Student: One arginine stands out on the strands of this site, a lone charge among valines, threonines and an isoleucine. It belongs to our target, the 10 kDa chaperonin from Actinomycetes.

The target sequence is: MARSEITAQPTSARDGLELSFESANADGNSVANTGQQVTVVRSSASSDRLVTQVTGGVVRGLALNDPDVTVPAGSTVVLGPWPTIYNQDDGTVHLDYDDETSLEVAVIEVG

The starting nanobody is: EVQLVESGGGLVQPGGSLRLSCAASGRTLSDGMVGWFRQAPGQEREFVALIIIIFNAIDYSDSAKGRFTISRDNAKNTVYLQMNSLKPEDTGVYFCAATDDLYGGYDYWGQGTQVTVSS

The two are predicted to dock like this:
Amino acid sequence: MARSEITAQPTSARDGLELSFESANADGNSVANTGQQVTVVRSSASSDRLVTQVTGGVVRGLALNDPDVTVPAGSTVVLGPWPTIYNQDDGTVHLDYDDETSLEVAVIEVG
Amino acid sequence: EVQLVESGGGLVQPGGSLRLSCAASGRTLSDGMVGWFRQAPGQEREFVALIIIIFNAIDYSDSAKGRFTISRDNAKNTVYLQMNSLKPEDTGVYFCAATDDLYGGYDYWGQGTQVTVSS
């Protein structure tokens, strides 16, 4: 099964954005990354989960990854924004999970 | 340090409404997150709603969608939870919680306000 792409939702300063979540995919997720997006991970799990933002490549000898973020049990965290220099070859950033169960993901376009 | 004080709880009949307030003092949480949670006796604390302040992004539990509305008043450093169409199962102590570290759990908790829905 392939990665599932998540489409970013635009913010509105006037009305706010009620987030629309989708289940984390067992084979990970991808987000077409403009550099002005953040990812919200909501957990209904009873234990902590680990989310890895997988970046591409090395620039001038520096590691370019933000490897792991813990999502505390029953909590919500926000990842990014990610500079576009870190995109995979196809223009996306990848999200991997140690355990995708009980995780839900939404992406906000913040720019 | 941030201190949170909830208010607005009370006794209400099924179908009624209450508006809860979470007033923050100490420092303004301009780029953090504020959430509402509730706990009935003998139950685990349950997520109700949150707002990610810097992005004006809002999330509700399934039980809150369509009935509850979270909002904020930056001038008063206060977050509100408007609760409509209340049901007996909404009974519990309502807590607000806040963090300015979006990668972690909630750092600050209020002491709670009691909401009782019964006829």

How do they meet?

Tutor: Every structure and outcome here is a prediction, with no measured affinity behind it. Numbering runs sequentially along each chain, without an antibody scheme. That arginine is Arg42, and it forms a salt bridge with Asp59 in the binder's CDR2. The same loop pairs its backbone with target Leu17 and Leu19 and sets Ile52 and Phe55 against valines. In CDR3, Leu102 pairs with the backbone of target Val78. Each mutant is compared with the incumbent, the best design so far.

Student: Is predicted binding better after G104L?

Tutor: Better, yes, and this becomes the incumbent. Gly104 in CDR3 only grazes target Pro72, and leucine adds just a light touch on Val77. Elsewhere, binder Tyr106 gains a backbone hydrogen bond to Ser75, Ile58 meets Glu18, and Phe47 replaces Asp59 in lying against Arg42, though the salt bridge stays. Replacing a flexible glycine may steady the loop.

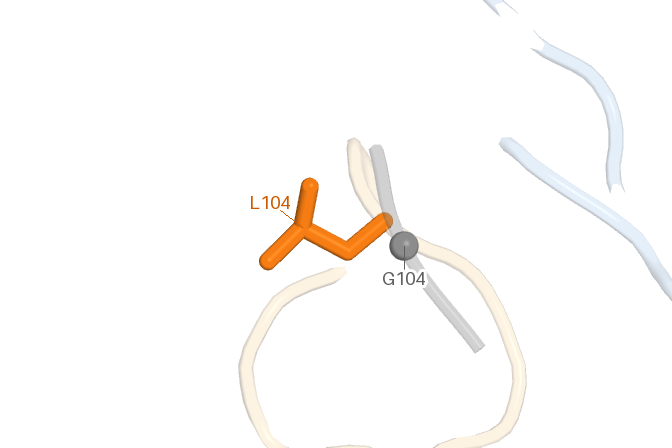
G104L is shown with no target residue near enough to draw; in the close-ups, old side chains are gray, new ones orange and target residues blue. Only one of the repeated predictions is pictured each time, with dashes for its possible hydrogen bonds; the text counts only contacts that most of the models share.

Student: Would I52W/F55G/L102S help or hurt the modelled interaction?

Tutor: Hurt, badly, with no reliable placement of the binder. In the incumbent, Ile52 rests on target Val40, Phe55 covers Val38, Ile108 and Val110, and Leu102 lies against Val78. Tryptophan may crowd the first spot while glycine and serine strip nonpolar cover from the others, but their effects cannot be separated.

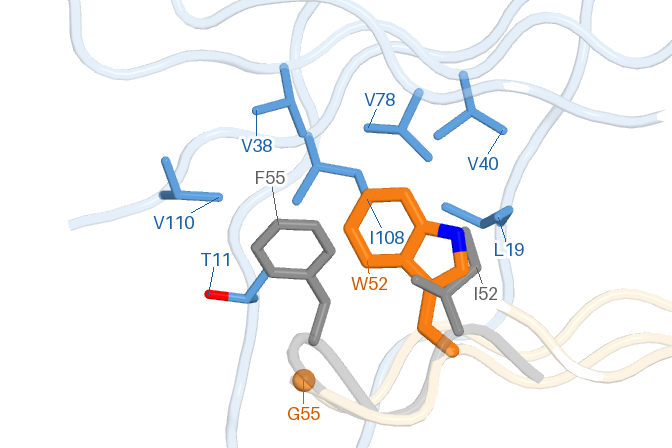
I52W and F55G, overlaid on the earlier pose, appear near target Val38, Val40, Ile108 and Val110.

Student: Would F55N/D59Y/L104F disrupt binding?

Tutor: Yes, the prediction is far worse and gives no trustworthy complex. Asparagine puts a polar amide on the greasy patch under Phe55, and tyrosine removes the charge facing target Arg42. Binder Leu104 has only glancing contacts to lose, though any of the three could contribute.

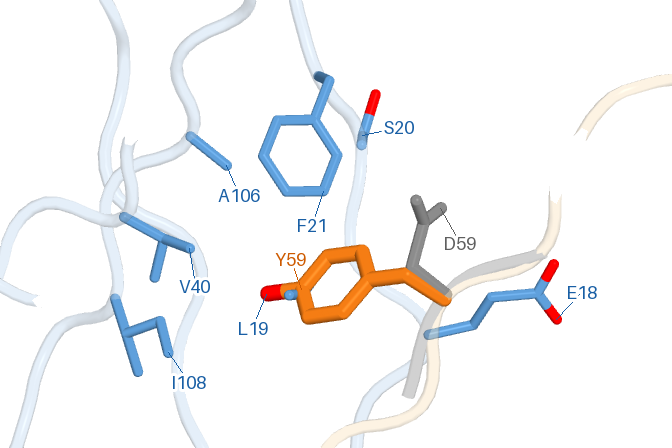
D59Y is overlaid on the earlier pose near target Leu19, Phe21 and Val40.

Student: Is binding expected to improve after N56E/I58V/Y103P?

Tutor: No, it is much worse, and the docking is uncertain. Binder Asn56 and Ile58 hydrogen-bond through their backbones to the target's Leu17–Leu19 stretch, while Tyr103 leans on Val69. Glutamate brings a charge near target Asp15, and proline could distort CDR3 beside the Val78 pairing. Both are only suspects.

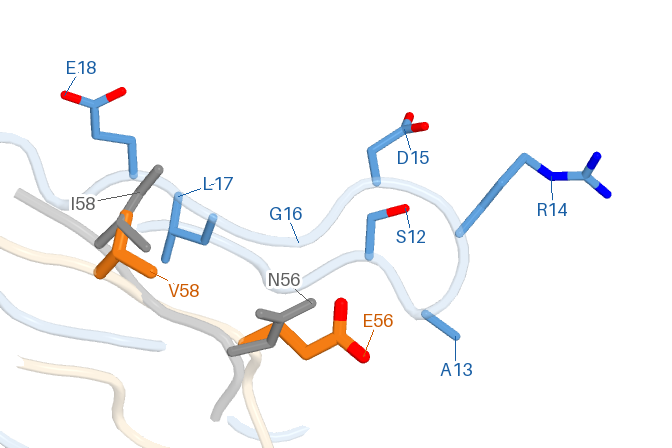
I58V and N56E are shown beside the target loop from Ser12 to Glu18.

Student: Would L50S/F55M/Y106S help or hurt?

Tutor: Hurt greatly, in the prediction, and no convincing arrangement emerges. Binder Leu50 sits against target Thr76, Tyr106 against Ser75, and Phe55 on its nonpolar patch. The serines are much smaller and methionine lacks a ring, so the mutant probably loses close fit in several places.

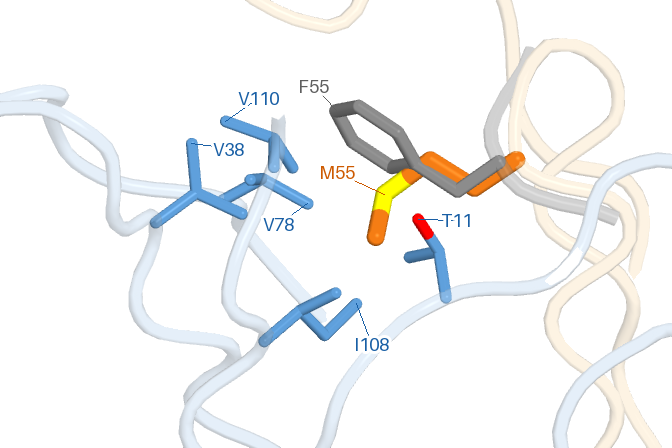
F55M is overlaid on the earlier pose near target Val38, Ile108 and Val110.

Student: Would I58T/L102I/G105E disrupt the predicted binding?

Tutor: Yes, severely, leaving no dependable model of the complex. Binder positions 58 and 102 both pair with target backbone, which threonine and isoleucine could still do in principle. Gly105 skims target Ser75, Thr76 and Val77, where a glutamate may not fit. No single mutation can be blamed.

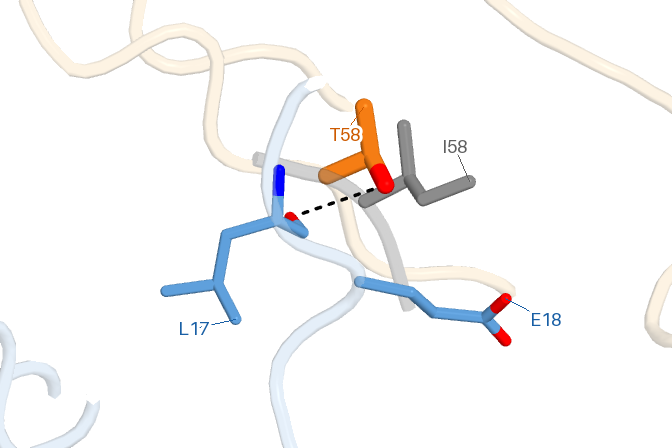
I58T is shown beside target Leu17 and Glu18.

Student: Is computed binding better after D59A alone?

Tutor: No, it's far worse. Alanine keeps the aspartate's contacts with target Leu19 and Phe21 but loses the salt bridge to Arg42. Binder Tyr60 gains a backbone hydrogen bond to that arginine, while Phe55 loses target Ile108 and Tyr106 loses its bond to Ser75. I infer that the charge pair helps anchor the whole interface.

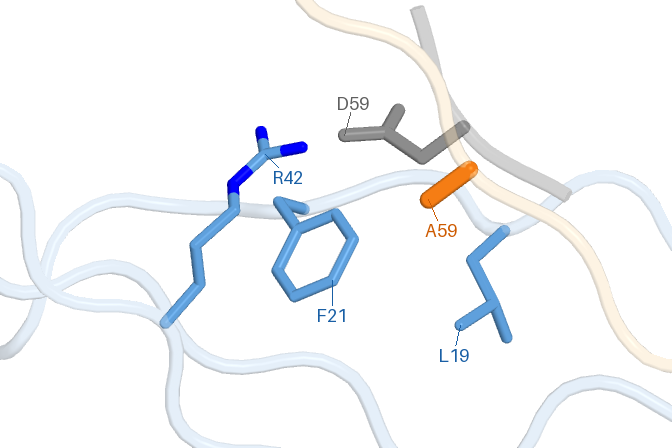
D59A is shown with target Leu19, Phe21 and Arg42.

Student: Would N56G/A57V/G105E help or hurt?

Tutor: It is predicted to hurt heavily, and the binder's position is unresolved. Glycine removes the Asn56 side chain beside target Gly16 and may loosen the pairing with Leu17. Valine adds bulk where Ala57 meets target Leu19. G105E appears in a second poor mutant, but again with other mutations.

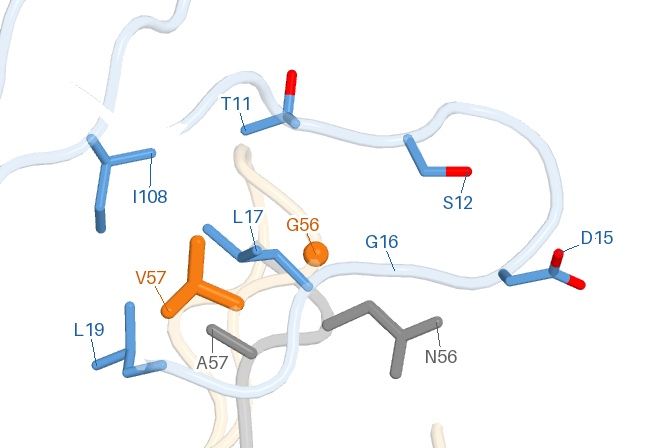
A57V and N56G are shown near target Gly16, Leu17, Leu19 and Ile108.

Student: Would F55W/A57L/L102V disrupt binding?

Tutor: Yes, predicted binding is worse, though the complex still forms. Binder Trp55 keeps target Val38 and Val110 but trades Ile108 for Val78. Leu57 reaches beyond Leu19 to Leu17 and Ile108, and Val102 preserves the Val78 pairing. However, the contacts that arrived with G104L at binder Phe47, Ile58 and Tyr106 disappear. The larger side chains may shift how the binder sits.

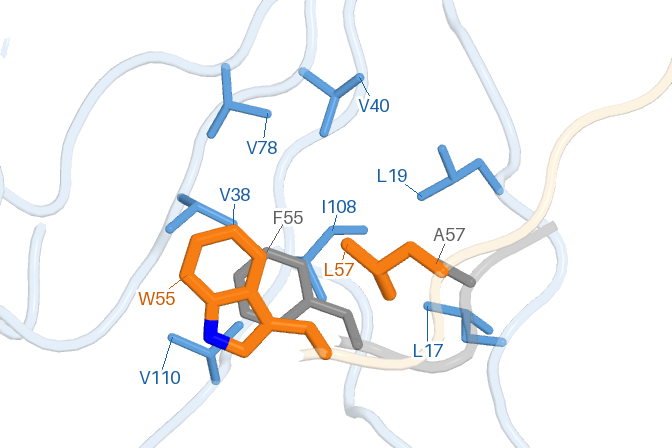
F55W and A57L are shown among target Leu17, Leu19, Val38, Val78, Ile108 and Val110.

Student: Is binding better after L50F/I52T/Y106H?

Tutor: No, it is predicted to be much worse, with no credible docking. Phenylalanine may crowd target Thr76, threonine offers Val40 less nonpolar surface than isoleucine does, and histidine changes the ring beside Ser75. Which matters most remains open.

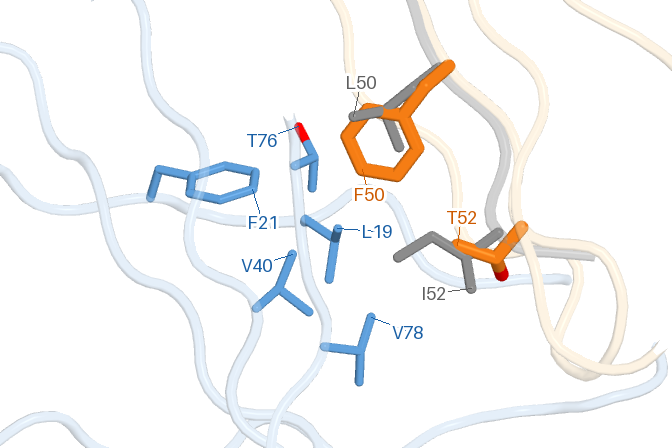
L50F and I52T, overlaid on the earlier pose, appear near target Val40, Thr76 and Val78.

Student: Would Y103W help or hurt the interaction?

Tutor: Hurt, according to the model. Binder Tyr103 rests against target Val69, whereas tryptophan only brushes Val69, Thr70, Val77, Val78 and Gly80. The larger ring apparently finds no snug seat along this edge.

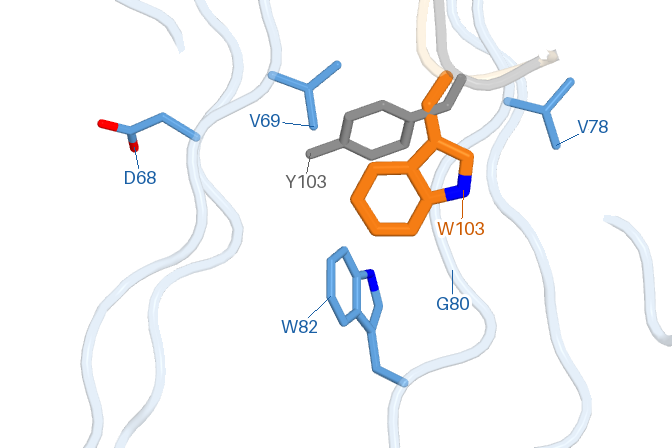
Y103W is shown near target Asp68, Val69, Val78, Gly80 and Trp82.

Student: Would D59W disrupt binding?

Tutor: Yes, drastically in the prediction, and no reliable complex remains. Tryptophan cannot form the salt bridge with target Arg42, and it brings a large ring into the space by Leu19 and Phe21. With small alanine also faring badly, the missing charge is the likely common cause.

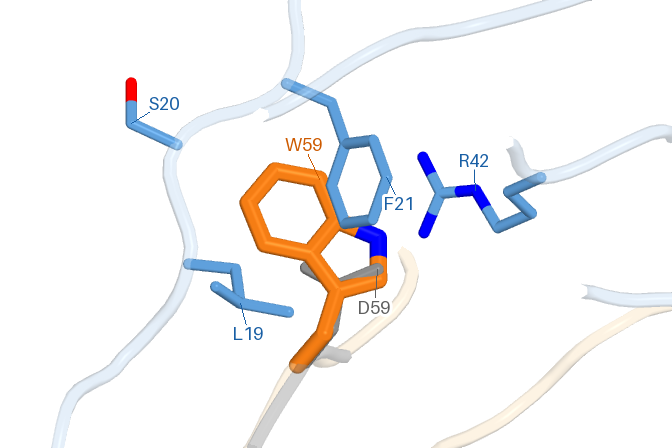
D59W is overlaid on the earlier pose beside target Leu19, Phe21 and Arg42.

Student: Is predicted binding better after F55M by itself?

Tutor: No, it's far worse, and the binder cannot be placed with confidence. Methionine is nonpolar too, so greasiness alone seems insufficient over target Val38, Ile108 and Val110. A flat, rigid ring probably fits better than a flexible chain. This mutation could be enough to explain the L50S/F55M/Y106S result.

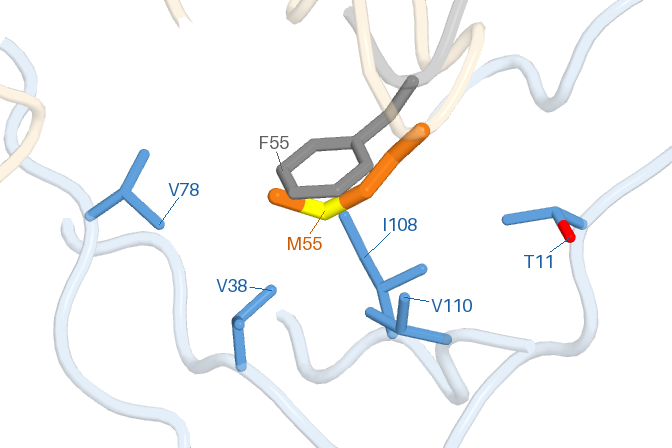
F55M is shown with target Thr11, Val38, Val78, Ile108 and Val110.

Student: Would F55Y/I58T/Y103R help or hurt?

Tutor: Help, by prediction, and all three carry forward in the new incumbent. Binder Tyr55 keeps the ring's contacts and adds a backbone hydrogen bond to target Thr11. Thr58 retains the backbone pairing and gives up contact with Glu18, but its hydroxyl bonds to the Leu17 backbone. Arg103 touches the Val69 region only lightly, and Asp59 again lies against Arg42 in place of Phe47. The new hydrogen bonds may explain the gain, though no mutation is isolated. I58T is evidently acceptable in this company.

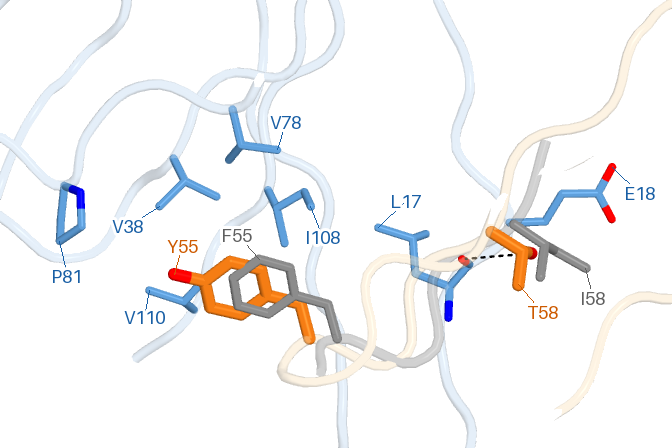
F55Y and I58T are shown with target Leu17, Glu18, Val38, Ile108 and Val110.

Student: Would I52A/T58G/D59T disrupt binding?

Tutor: Yes, the computed result is far worse, with no settled binding geometry. Alanine shortens the side chain lying on target Val40 and Val78, glycine removes the hydroxyl bonded to Leu17, and threonine cannot supply the charge for Arg42. That last loss might suffice, judging from D59A.

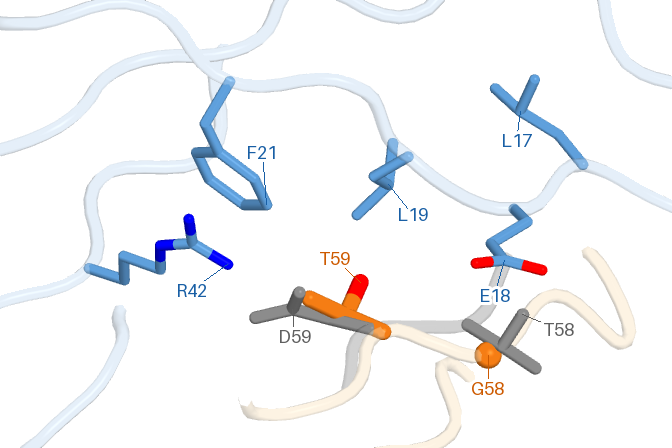
D59T and T58G, overlaid on the earlier pose, appear near target Leu17, Leu19, Phe21 and Arg42.

Student: Is binding expected to be better after T28S/D31N/D100L?

Tutor: Better, yes, so this takes over as incumbent. Binder positions 28 and 31 in CDR1 and 100 in CDR3 make no lasting target contact before or after. Binder Asn56 gains a hydrogen bond to the backbone of target Ser12, but the contacts don't explain how these mutations act. Removing two negative charges might suit an acidic target, or the loops might settle differently.

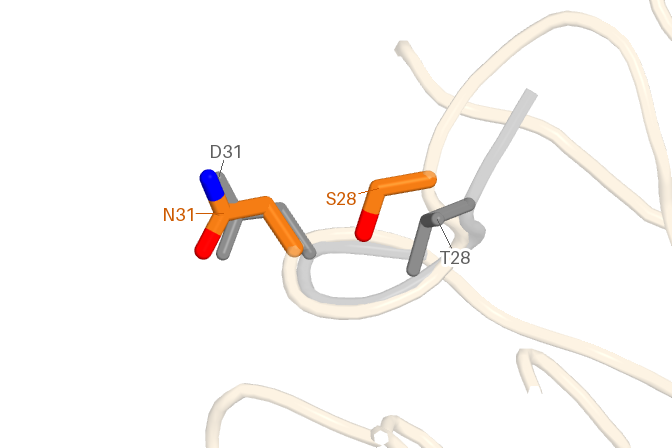
T28S and D31N are shown with no target residue close enough to draw.

Student: Would L50N/N56R/L102D help or hurt?

Tutor: Hurt sharply, as modelled, with no believable complex. Binder Asn56 hydrogen-bonds to target Thr11, Ser12, Ala13 and Leu17, a close fit that a long arginine would probably upset. The other mutations replace leucines with a polar group against target Thr76 and a charge against Val78. All three could be costly.

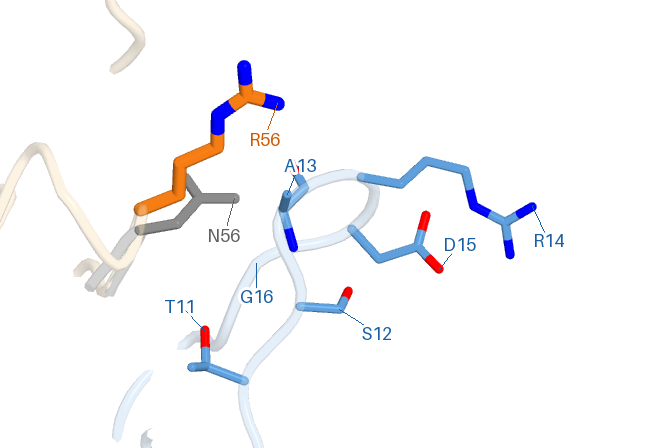
N56R is overlaid on the earlier pose beside the target loop from Thr11 to Gly16.

Student: Which design is best overall?

Tutor: The incumbent carrying T28S/D31N/F55Y/I58T/D100L/Y103R/G104L. It is predicted to bind far better than the start, and its interface is modelled with confidence.

Its sequence is: EVQLVESGGGLVQPGGSLRLSCAASGRSLSNGMVGWFRQAPGQEREFVALIIIIYNATDYSDSAKGRFTISRDNAKNTVYLQMNSLKPEDTGVYFCAATLDLRLGYDYWGQGTQVTVSS

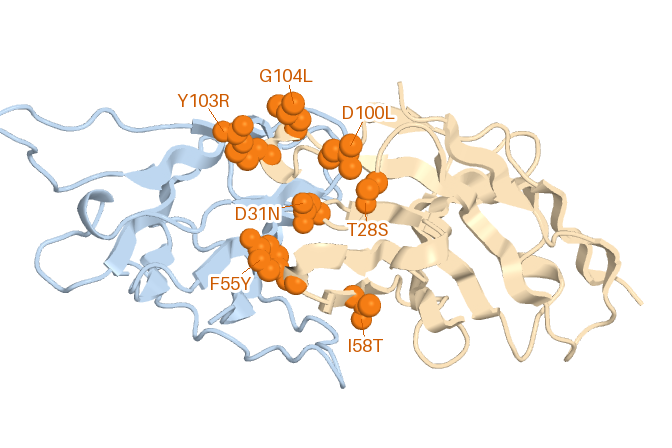
The final complex shows the target in pale blue and the binder in pale orange, with side chains that differ from the start as orange spheres.

Student: What does this target want from a binder?

Tutor: The predictions most clearly favor aspartate at binder position 59, facing target Arg42, and phenylalanine or tyrosine at 55, over Val38 and Val110. Single mutations that remove the charge or the ring are both very costly.

They also favor keeping CDR2's backbone paired with target Leu17 and Leu19, with asparagine at 56, small alanine at 57, and threonine or isoleucine at 58. Medium-sized nonpolar side chains complete the interface: Met33 and Leu50 against target Thr76, Ile52 against Val40 and Val78, and Leu102 against Val78, with its backbone paired there too. These preferences are less certain, since the mutations come in groups and Met33 is never varied.

At the margins, leucine is favored over glycine at binder position 104, and changes outside the contact surface can help. The things to avoid are an uncharged residue at 59, methionine at 55, tryptophan at 103 and, more tentatively, glutamate at 105 or polar replacements for the nonpolar contacts.